The target is 2-hydroxychromene-2-carboxylate isomerase from Gammaproteobacteria.

Target sequence: MASVEFYFDYSCPWSYFAFIRLTEAAKRTGSDILWRPIVLDRLLEQVNPGQPVSREPGDPRRAAYQAQDIEAWADYVGITMNRPDEWPADSGLAAIGAVIADQQGQVAAFSDAVFSAYFGPNRDIADPVVLAELAAVAGLERDAFEQELANPDHGESVAANTDRLFKRGGFGAPTLFVDEQMFFGNDRLPLVEFALGQRSDRKFVMPGQHG

Starting binder: MSLSASRARRFNLWTHERLAERALRALRRGGDSERIREFYRLVKAVESASSDEEFIAAFRRFLRFFSELKAASR

Folding the sequences together gives this model.
Amino acid sequence: MASVEFYFDYSCPWSYFAFIRLTEAAKRTGSDILWRPIVLDRLLEQVNPGQPVSREPGDPRRAAYQAQDIEAWADYVGITMNRPDEWPADSGLAAIGAVIADQQGQVAAFSDAVFSAYFGPNRDIADPVVLAELAAVAGLERDAFEQELANPDHGESVAANTDRLFKRGGFGAPTLFVDEQMFFGNDRLPLVEFALGQRSDRKFVMPGQHG
Amino acid sequence: MSLSASRARRFNLWTHERLAERALRALRRGGDSERIREFYRLVKAVESASSDEEFIAAFRRFLRFFSELKAASR
Repeated sequence: MASVEFYFDYSCPWSYFAFIRLTEAAKRTGSDILWRPIVLDRLLEQVNPGQPVSREPGDPRRAAYQAQDIEAWADYVGITMNRPDEWPADSGLAAIGAVIADQQGQVAAFSDAVFSAYFGPNRDIADPVVLAELAAVAGLERDAFEQELANPDHGESVAANTDRLFKRGGFGAPTLFVDEQMFFGNDRLPLVEFALGQRSDRKFVMPGQHG
Repeated sequence: MSLSASRARRFNLWTHERLAERALRALRRGGDSERIREFYRLVKAVESASSDEEFIAAFRRFLRFFSELKAASR
């Protein structure tokens, strides 16, 4: 069974596109997703020490293209995205939440709830009560989840993911690994699926050989 | 304390600082000096915690305060 490591931040729109597309690619290839929540700003602080972290290009031409590109990707994957008032979010607690959800096998459902709540109705994913509600939607026990947000073991896992990504040459999100091959960006998902297909137990299932 | 626990505590402290900055901005707009004093007591308790147990309890109290602040702003 092939595996793909998925490094992502809930405040990152390209992580959201990659989440949707990777979920389908993993199904098609019979692959496991290894969930690696990070806080992108923490990674960027390591990549560019001493520089202010910015998610938007300073150049107006690039900023206009980025806005158009996000809209085009949202149309392509079939979701509605609304720019949140608080963008980027402080995603530390949400990343901790992903660790908790993953330990209970619910990280995909939790991630869908968090991404869609943040980029759809623009809910505040830095609010522990909001995260607990989203965890309940994903099948987790609300009160236990909310209490666990303060447990430093989960924060350690997020920090370890960020440090590991940096040491492996990562410089942004989303970043994916198939074995030691690194793929940066949502637009690299076709190459990710190709790499998974080369390692897949399912790589040429006869009549189901559909993409 | 293990190295892993120390590192995880640093991440939770970083997260706490981000939320604290945001909470303080909201509190100053509201002008409630009693809530601002409570904020500083909660922040102090988190930052001065000497064990993981003490940290967890303090951070839970801060997170509850943060959520209550958000609810009051609705």

The structures and outcomes described here are all computational predictions, and no effect on binding is measured by experiment.

## Variant 1: F11M+L63F+K70R

The binder's Phe11 lies against target Val39, Gly92, Ile96, Gly155, Val158 and Ala159, while Leu63 touches target Pro128 and Lys70 pairs with target Asp124. The calculation strongly disfavors the variant. Phe63 reaches more of the target, but Met11 loses Gly92 and Ile96, and Arg70 makes no salt bridge. Poorer filling of the hydrophobic pocket may contribute. The starting design stays.

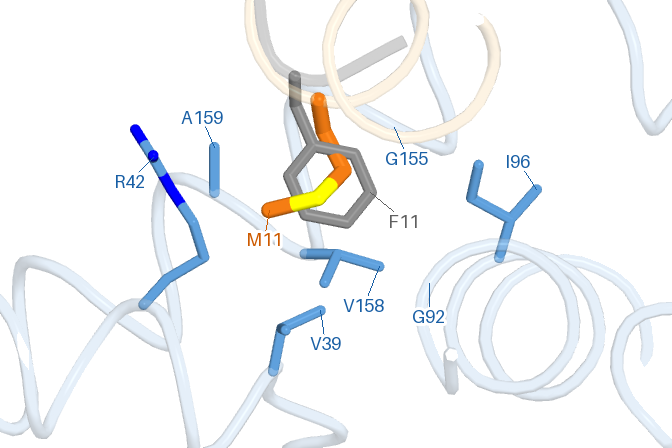
F11M near target Val39, Gly92 and Ile96, with the old side chain gray, the new one orange and target residues blue. The close-ups each come from a single predicted structure, whose polar contacts are dashed; some don't hold up in repeat predictions, and the text doesn't count them.

## Variant 2: S4R+D52P

The binder's Ser4 has no steady contact, and Asp52 only grazes target Pro152. Computed binding drops sharply, and both mutations are discarded. Neither new residue engages the target, yet the binder's first helix loses contacts with target Gly92, Ala150 and Pro152. The local contacts do not explain so large an effect.

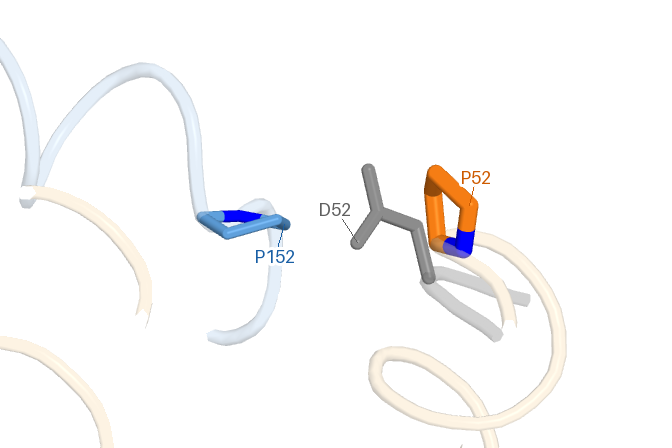
D52P beside target Pro152.

## Variant 3: N12Y+L63I+K70F

The binder's Asn12 hydrogen-bonds to the backbone of target Ala150, Leu63 meets target Pro128, and Lys70 lies by target Asp124 and Asp127. This variant ranks far worse and is dropped. The binder cannot be placed with confidence, so there are no reliable contacts from which to infer a cause.

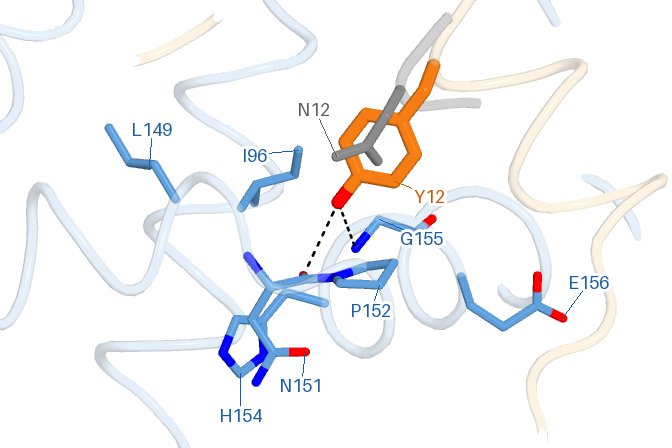
N12Y near target Ile96, Leu149 and Pro152.

## Variant 4: S4R+T15V+R60L

Binder Ser4 is free, Thr15 rests on target Gly92 and Leu93, and Arg60 hydrogen-bonds to target Gln147. The result is a predicted gain, making this the best design so far. Arg4 finds no steady partner, and Leu60 gives up hydrogen bonding to pack on target Gln147 and Ala150. Val15 keeps threonine's contacts with a methyl in place of the hydroxyl, which plausibly suits this nonpolar spot, though no mutation is tested alone.

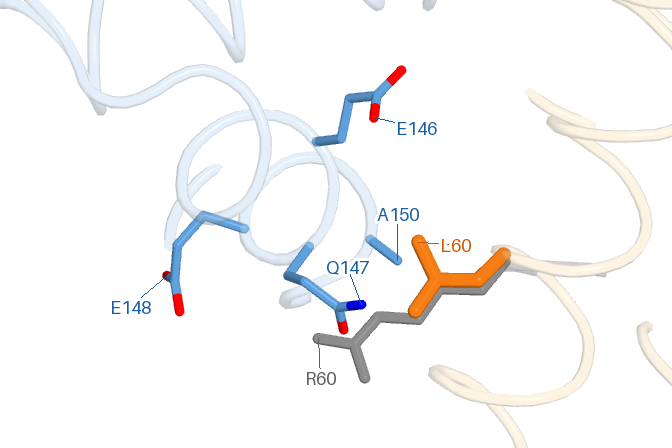
R60L beside target Gln147 and Ala150.

## Variant 5: R9N+F11H+L63M

Binder Arg9 touches target Pro152, Phe11 fills its pocket, and Leu63 contacts target Pro128. The mutations are predicted to weaken binding and are not kept. Asn9 retains its contact and Met63 adds some. His11 hydrogen-bonds to the backbone of target Gly92 but loses Val39, Arg42 and Ala159; a smaller, polar ring probably fits this largely hydrophobic site less well.

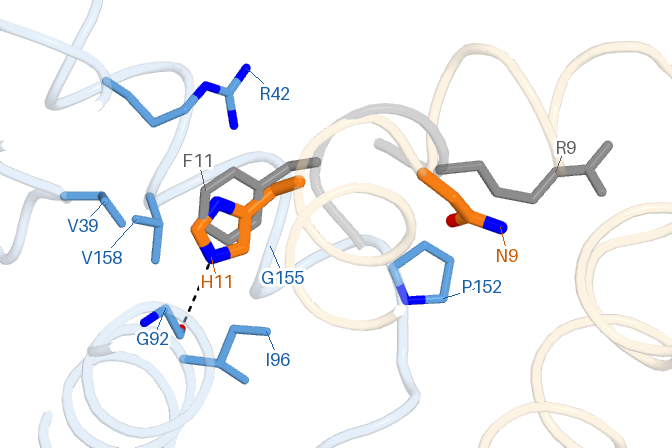
F11H and R9N with target Val39, Gly92, Ile96 and Pro152.

## Variant 6: N12M+K70L

Both binder residues make polar contacts, Asn12 with the backbone of target Ala150 and Lys70 with target Asp124. Computed binding goes up, and this becomes the best design so far, carrying S4R+T15V+R60L along. Met12 packs on target Ile96, Ala150 and Pro152, and Leu70 on target Asp127. Binder Arg7 also settles against target Glu156, Ala159 and Ala160. The added packing may outweigh the lost polar bonds, but the credit cannot be divided.

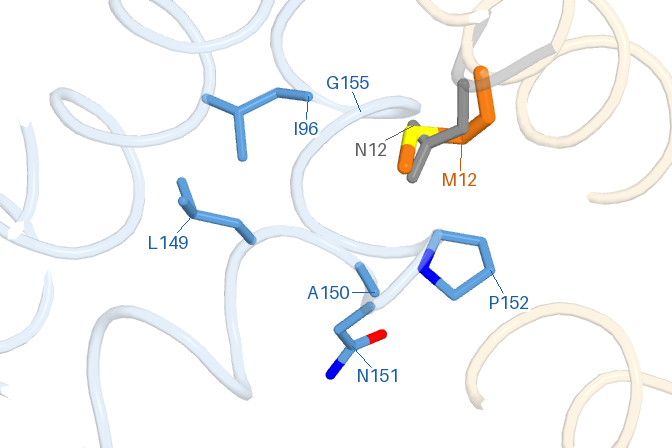
N12M among target Ile96, Ala150 and Pro152.

## Variant 7: G30S+I56R+L60A

Binder Gly30 makes no steady contact, Ile56 covers target Ala150, Asn151 and Pro152, and Leu60 lies on target Gln147 and Ala150. The ranking hardly moves, so the variant 6 design stays. Ser30 remains free, and Ala60 only brushes the target. Arg56 trades Pro152 for a salt bridge to target Glu148, perhaps an even exchange.

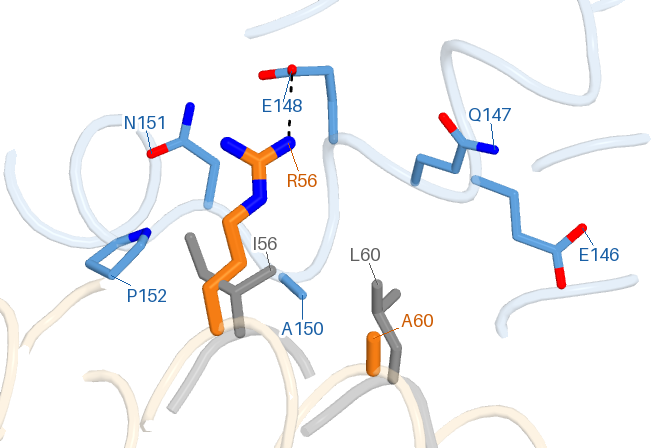
I56R and L60A near target Glu148, Ala150 and Pro152.

## Variant 8: D52P+E53S

Neither Asp52 nor Glu53, in the binder's third helix, holds a steady contact. Predicted binding is essentially unchanged, and the pair is not adopted. The replacements also stay clear of the target. Proline is tolerated here, so D52P alone is an unconvincing explanation for variant 2.

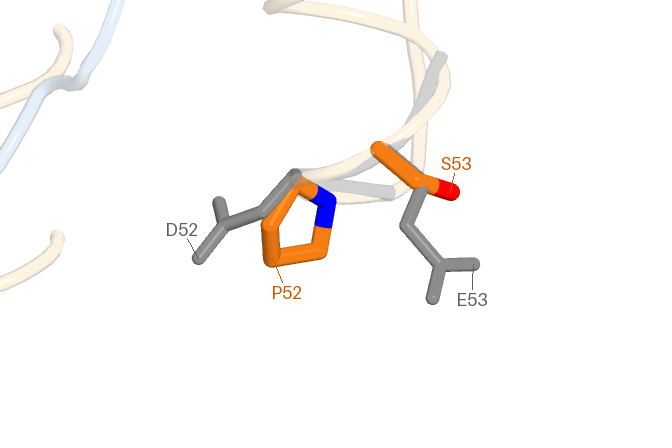
D52P and E53S, with no target residue close enough to draw.

## Variant 9: W14Y+L60A

Binder Trp14 packs on target Val39 and Arg42, and Leu60 on target Gln147 and Ala150. The calculation shows no clear preference, leaving the best design so far in place. Tyr14 keeps only Arg42, and Ala60 again loses most of its contact. A smaller ring seems sufficient at 14, and bulk dispensable at 60.

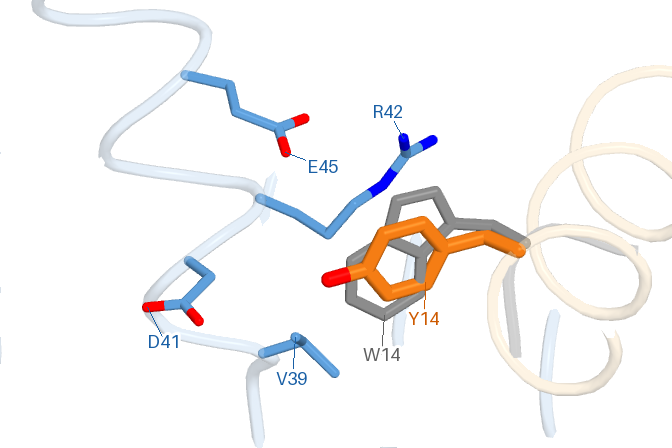
W14Y beside target Val39 and Arg42.

## Variant 10: R4P+L70F

Binder Arg4 now leans on target Glu156, and Leu70 on target Asp127. The variant ranks about level and is set aside. Both contacts disappear, while binder Trp14 picks up target Asp41 and Arg74 reaches target Val129 and Val130. Either these compensate or the original contacts matter little.

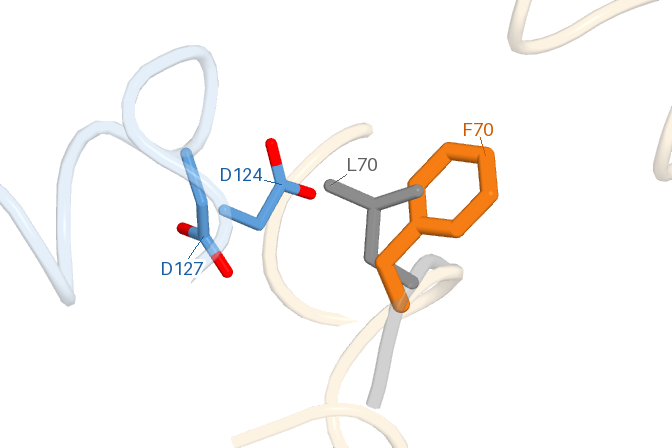
L70F near target Asp124 and Asp127.

## Variant 11: F59V+L60A+F66Y

Binder Phe59 spans target Leu93 and Ala150, Leu60 touches target Gln147 and Ala150, and Phe66 sits on target Pro128. This combination gives a predicted loss and is dropped. Val59 no longer reaches Leu93, and although Tyr66 adds a hydrogen bond to the backbone of target Ala126, binder Leu63 slips off Pro128. Since L60A was tolerated before, suspicion falls on the phenylalanine replacements.

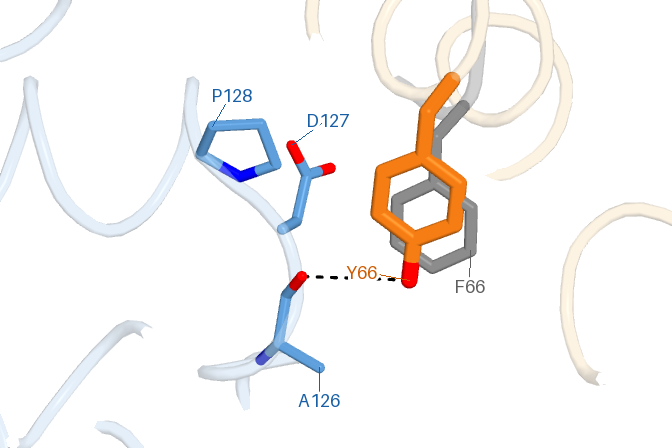
F66Y with target Ala126 and Pro128.

## Variant 12: A8R+F55Y+L63V

Binder Ala8 sits against target Pro152 and Glu156, Phe55 touches that same proline, and Leu63 bridges target Leu93 and Pro128. Computed binding goes down, so none is kept. Tyr55 holds its contact and Arg8 gains a salt bridge to target Asp153, but neighboring binder Arg7 loses its packing on target Ala159 and Ala160 and its bridge to Glu156. Val63 falls short of Leu93. Crowding at 8 or thinner packing at 63 could be responsible.

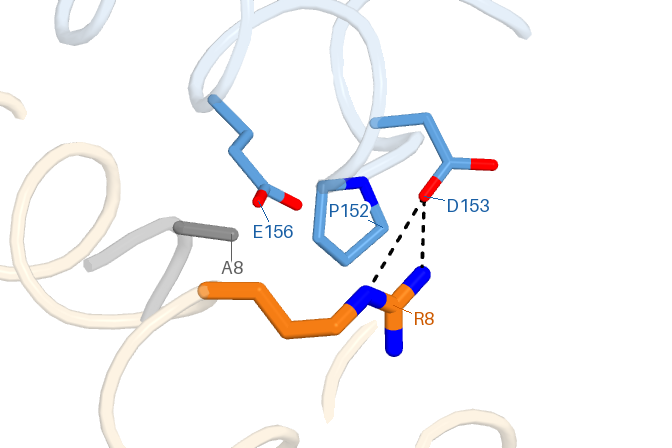
A8R near target Pro152, Asp153 and Glu156.

## Variant 13: L63F+S67A

Binder Leu63 contacts target Leu93 and Pro128, while Ser67 hydrogen-bonds to target Asp127 and touches Val129. The pair is disfavored by the calculation and discarded. Phe63 extends to target Leu149 and Ala150, but binder Phe59 loses Leu93, and Ala67 cannot make the hydrogen bond. The larger ring may displace its neighbor, or the missing hydroxyl may be the cost.

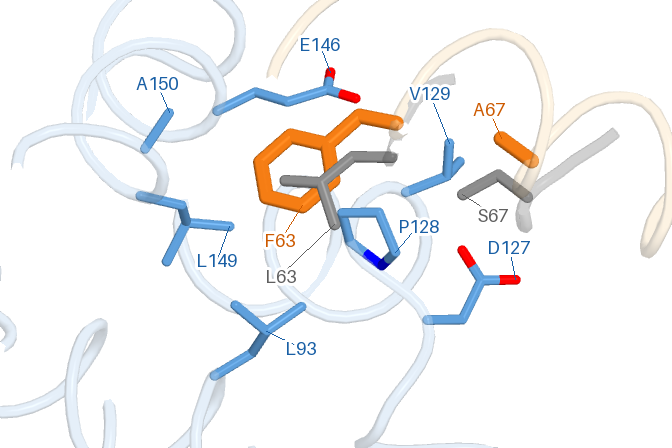
L63F and S67A with target Leu93, Asp127 and Pro128.

## Variant 14: H16F+I56Q

Binder His16 has no steady partner, and Ile56 lies along target Ala150 to Pro152. There is no clear predicted gain or loss, and variant 6 remains the reference. Phe16 stays unengaged. Gln56 gives up Pro152 but hydrogen-bonds to the backbone of target Gln147, suggesting again that a long polar side chain can serve here.

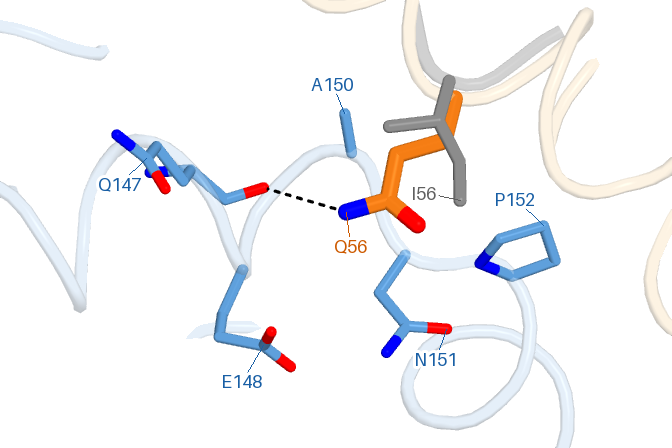
I56Q near target Gln147, Ala150 and Asn151.

## Variant 15: R4S+M12S+L60R

Binder Arg4 touches target Glu156, Met12 contacts target Ile96, Ala150 and Pro152, and Leu60 rests on target Gln147 and Ala150. Computed binding holds roughly steady, and the mutations are not adopted. Ser4 is free, Ser12 keeps only Pro152, and Arg60 recovers a hydrogen bond to Gln147. Methionine's extra packing therefore seems less essential than variant 6 might suggest.

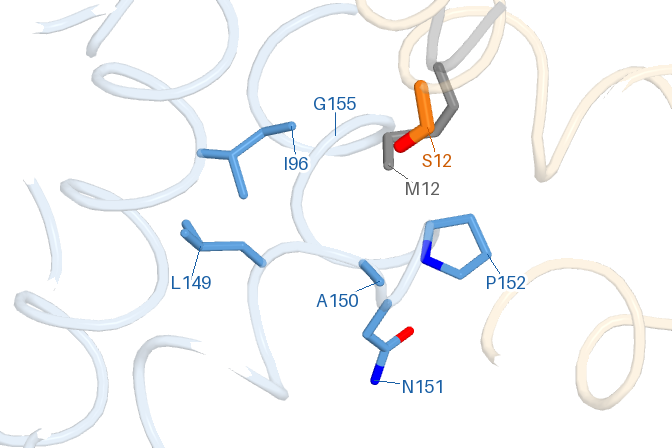
M12S near target Ile96, Ala150 and Pro152.

## Variant 16: R4S+D32S+L60R

Binder Arg4 and Leu60 meet target Glu156 and Gln147 respectively, while Asp32 lies in a binder loop without steady contacts. The variant ranks about the same and is not carried forward. Ser4 only grazes the target, Ser32 stays free, and Arg60 hydrogen-bonds to Gln147. Undoing S4R and R60L at no clear cost points indirectly to T15V as the useful part of variant 4.

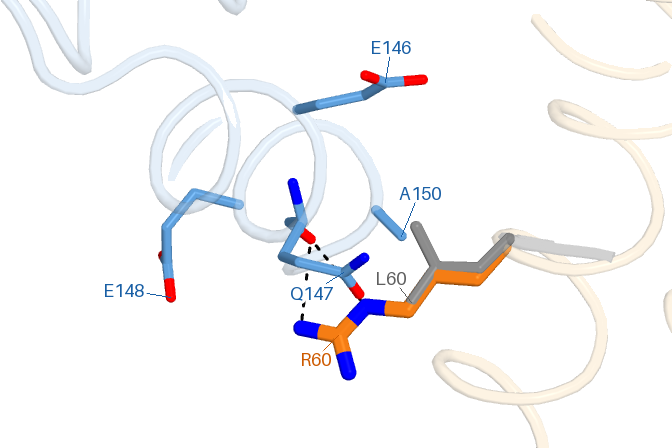
L60R beside target Gln147 and Ala150.

## Variant 17: I56T+F66H+R74M

Binder Ile56 covers target Ala150 to Pro152, Phe66 packs on target Pro128, and Arg74 skims target Asp127. Binding is predicted to weaken, and the variant is dropped. Thr56 keeps only Ala150, His66 makes just glancing contact, and Met74 makes no steady one. Binder Leu19 and Phe59 also lose target Leu93. Reduced hydrophobic packing is a plausible cause.

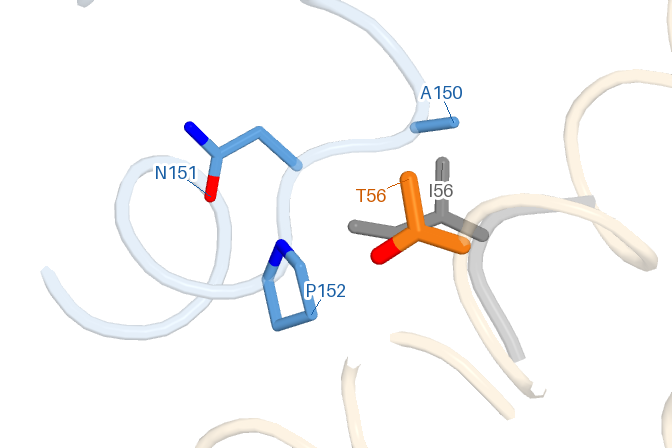
I56T near target Ala150, Asn151 and Pro152.

## What this target wants

The best design overall is variant 6, with S4R+N12M+T15V+R60L+K70L. It ranks far better than the start, and its predicted interface is confident.

Final binder: MSLRASRARRFMLWVHERLAERALRALRRGGDSERIREFYRLVKAVESASSDEEFIAAFLRFLRFFSELLAASR

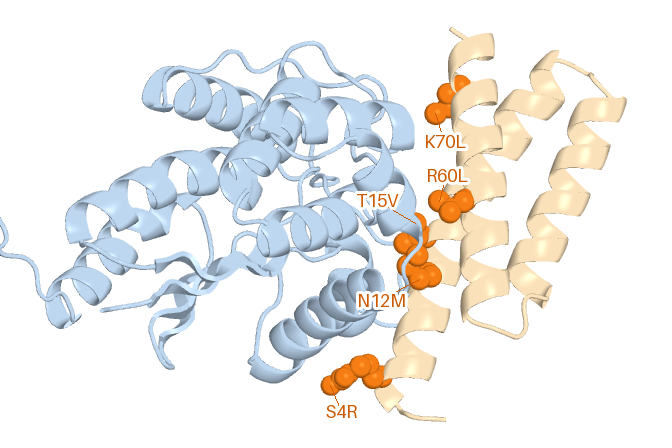
The final complex, with the target pale blue, the binder pale orange and side chains that differ from the start as orange spheres.

The predictions favor a hydrophobic face formed by the binder's first and third helices. It has Phe11 in the pocket by target Val39, Ile96 and Val158, a small nonpolar Val15 on target Gly92 and Leu93, and Phe59, Leu63 and Phe66 across target Leu93, Ala150 and Pro128. Every variant altering position 11, 59, 63 or 66 ranks worse, though always with other mutations present.

Around this core, the favored design keeps a small Ala8 and polar partners for the target's acidic residues: binder Arg7 with Glu156 and Asp163, Arg18 with Asp90, Arg22 with Asp124, and Ser67 with Asp127. These arginines were never tested by mutation. Binder positions 4, 14, 56, 60 and 70 allow some variety, and 12 accepts methionine or serine, while the variant with tyrosine there fares poorly.

The calculations argue against resizing the core side chains or making them more polar, even when doing so adds a contact or a hydrogen bond.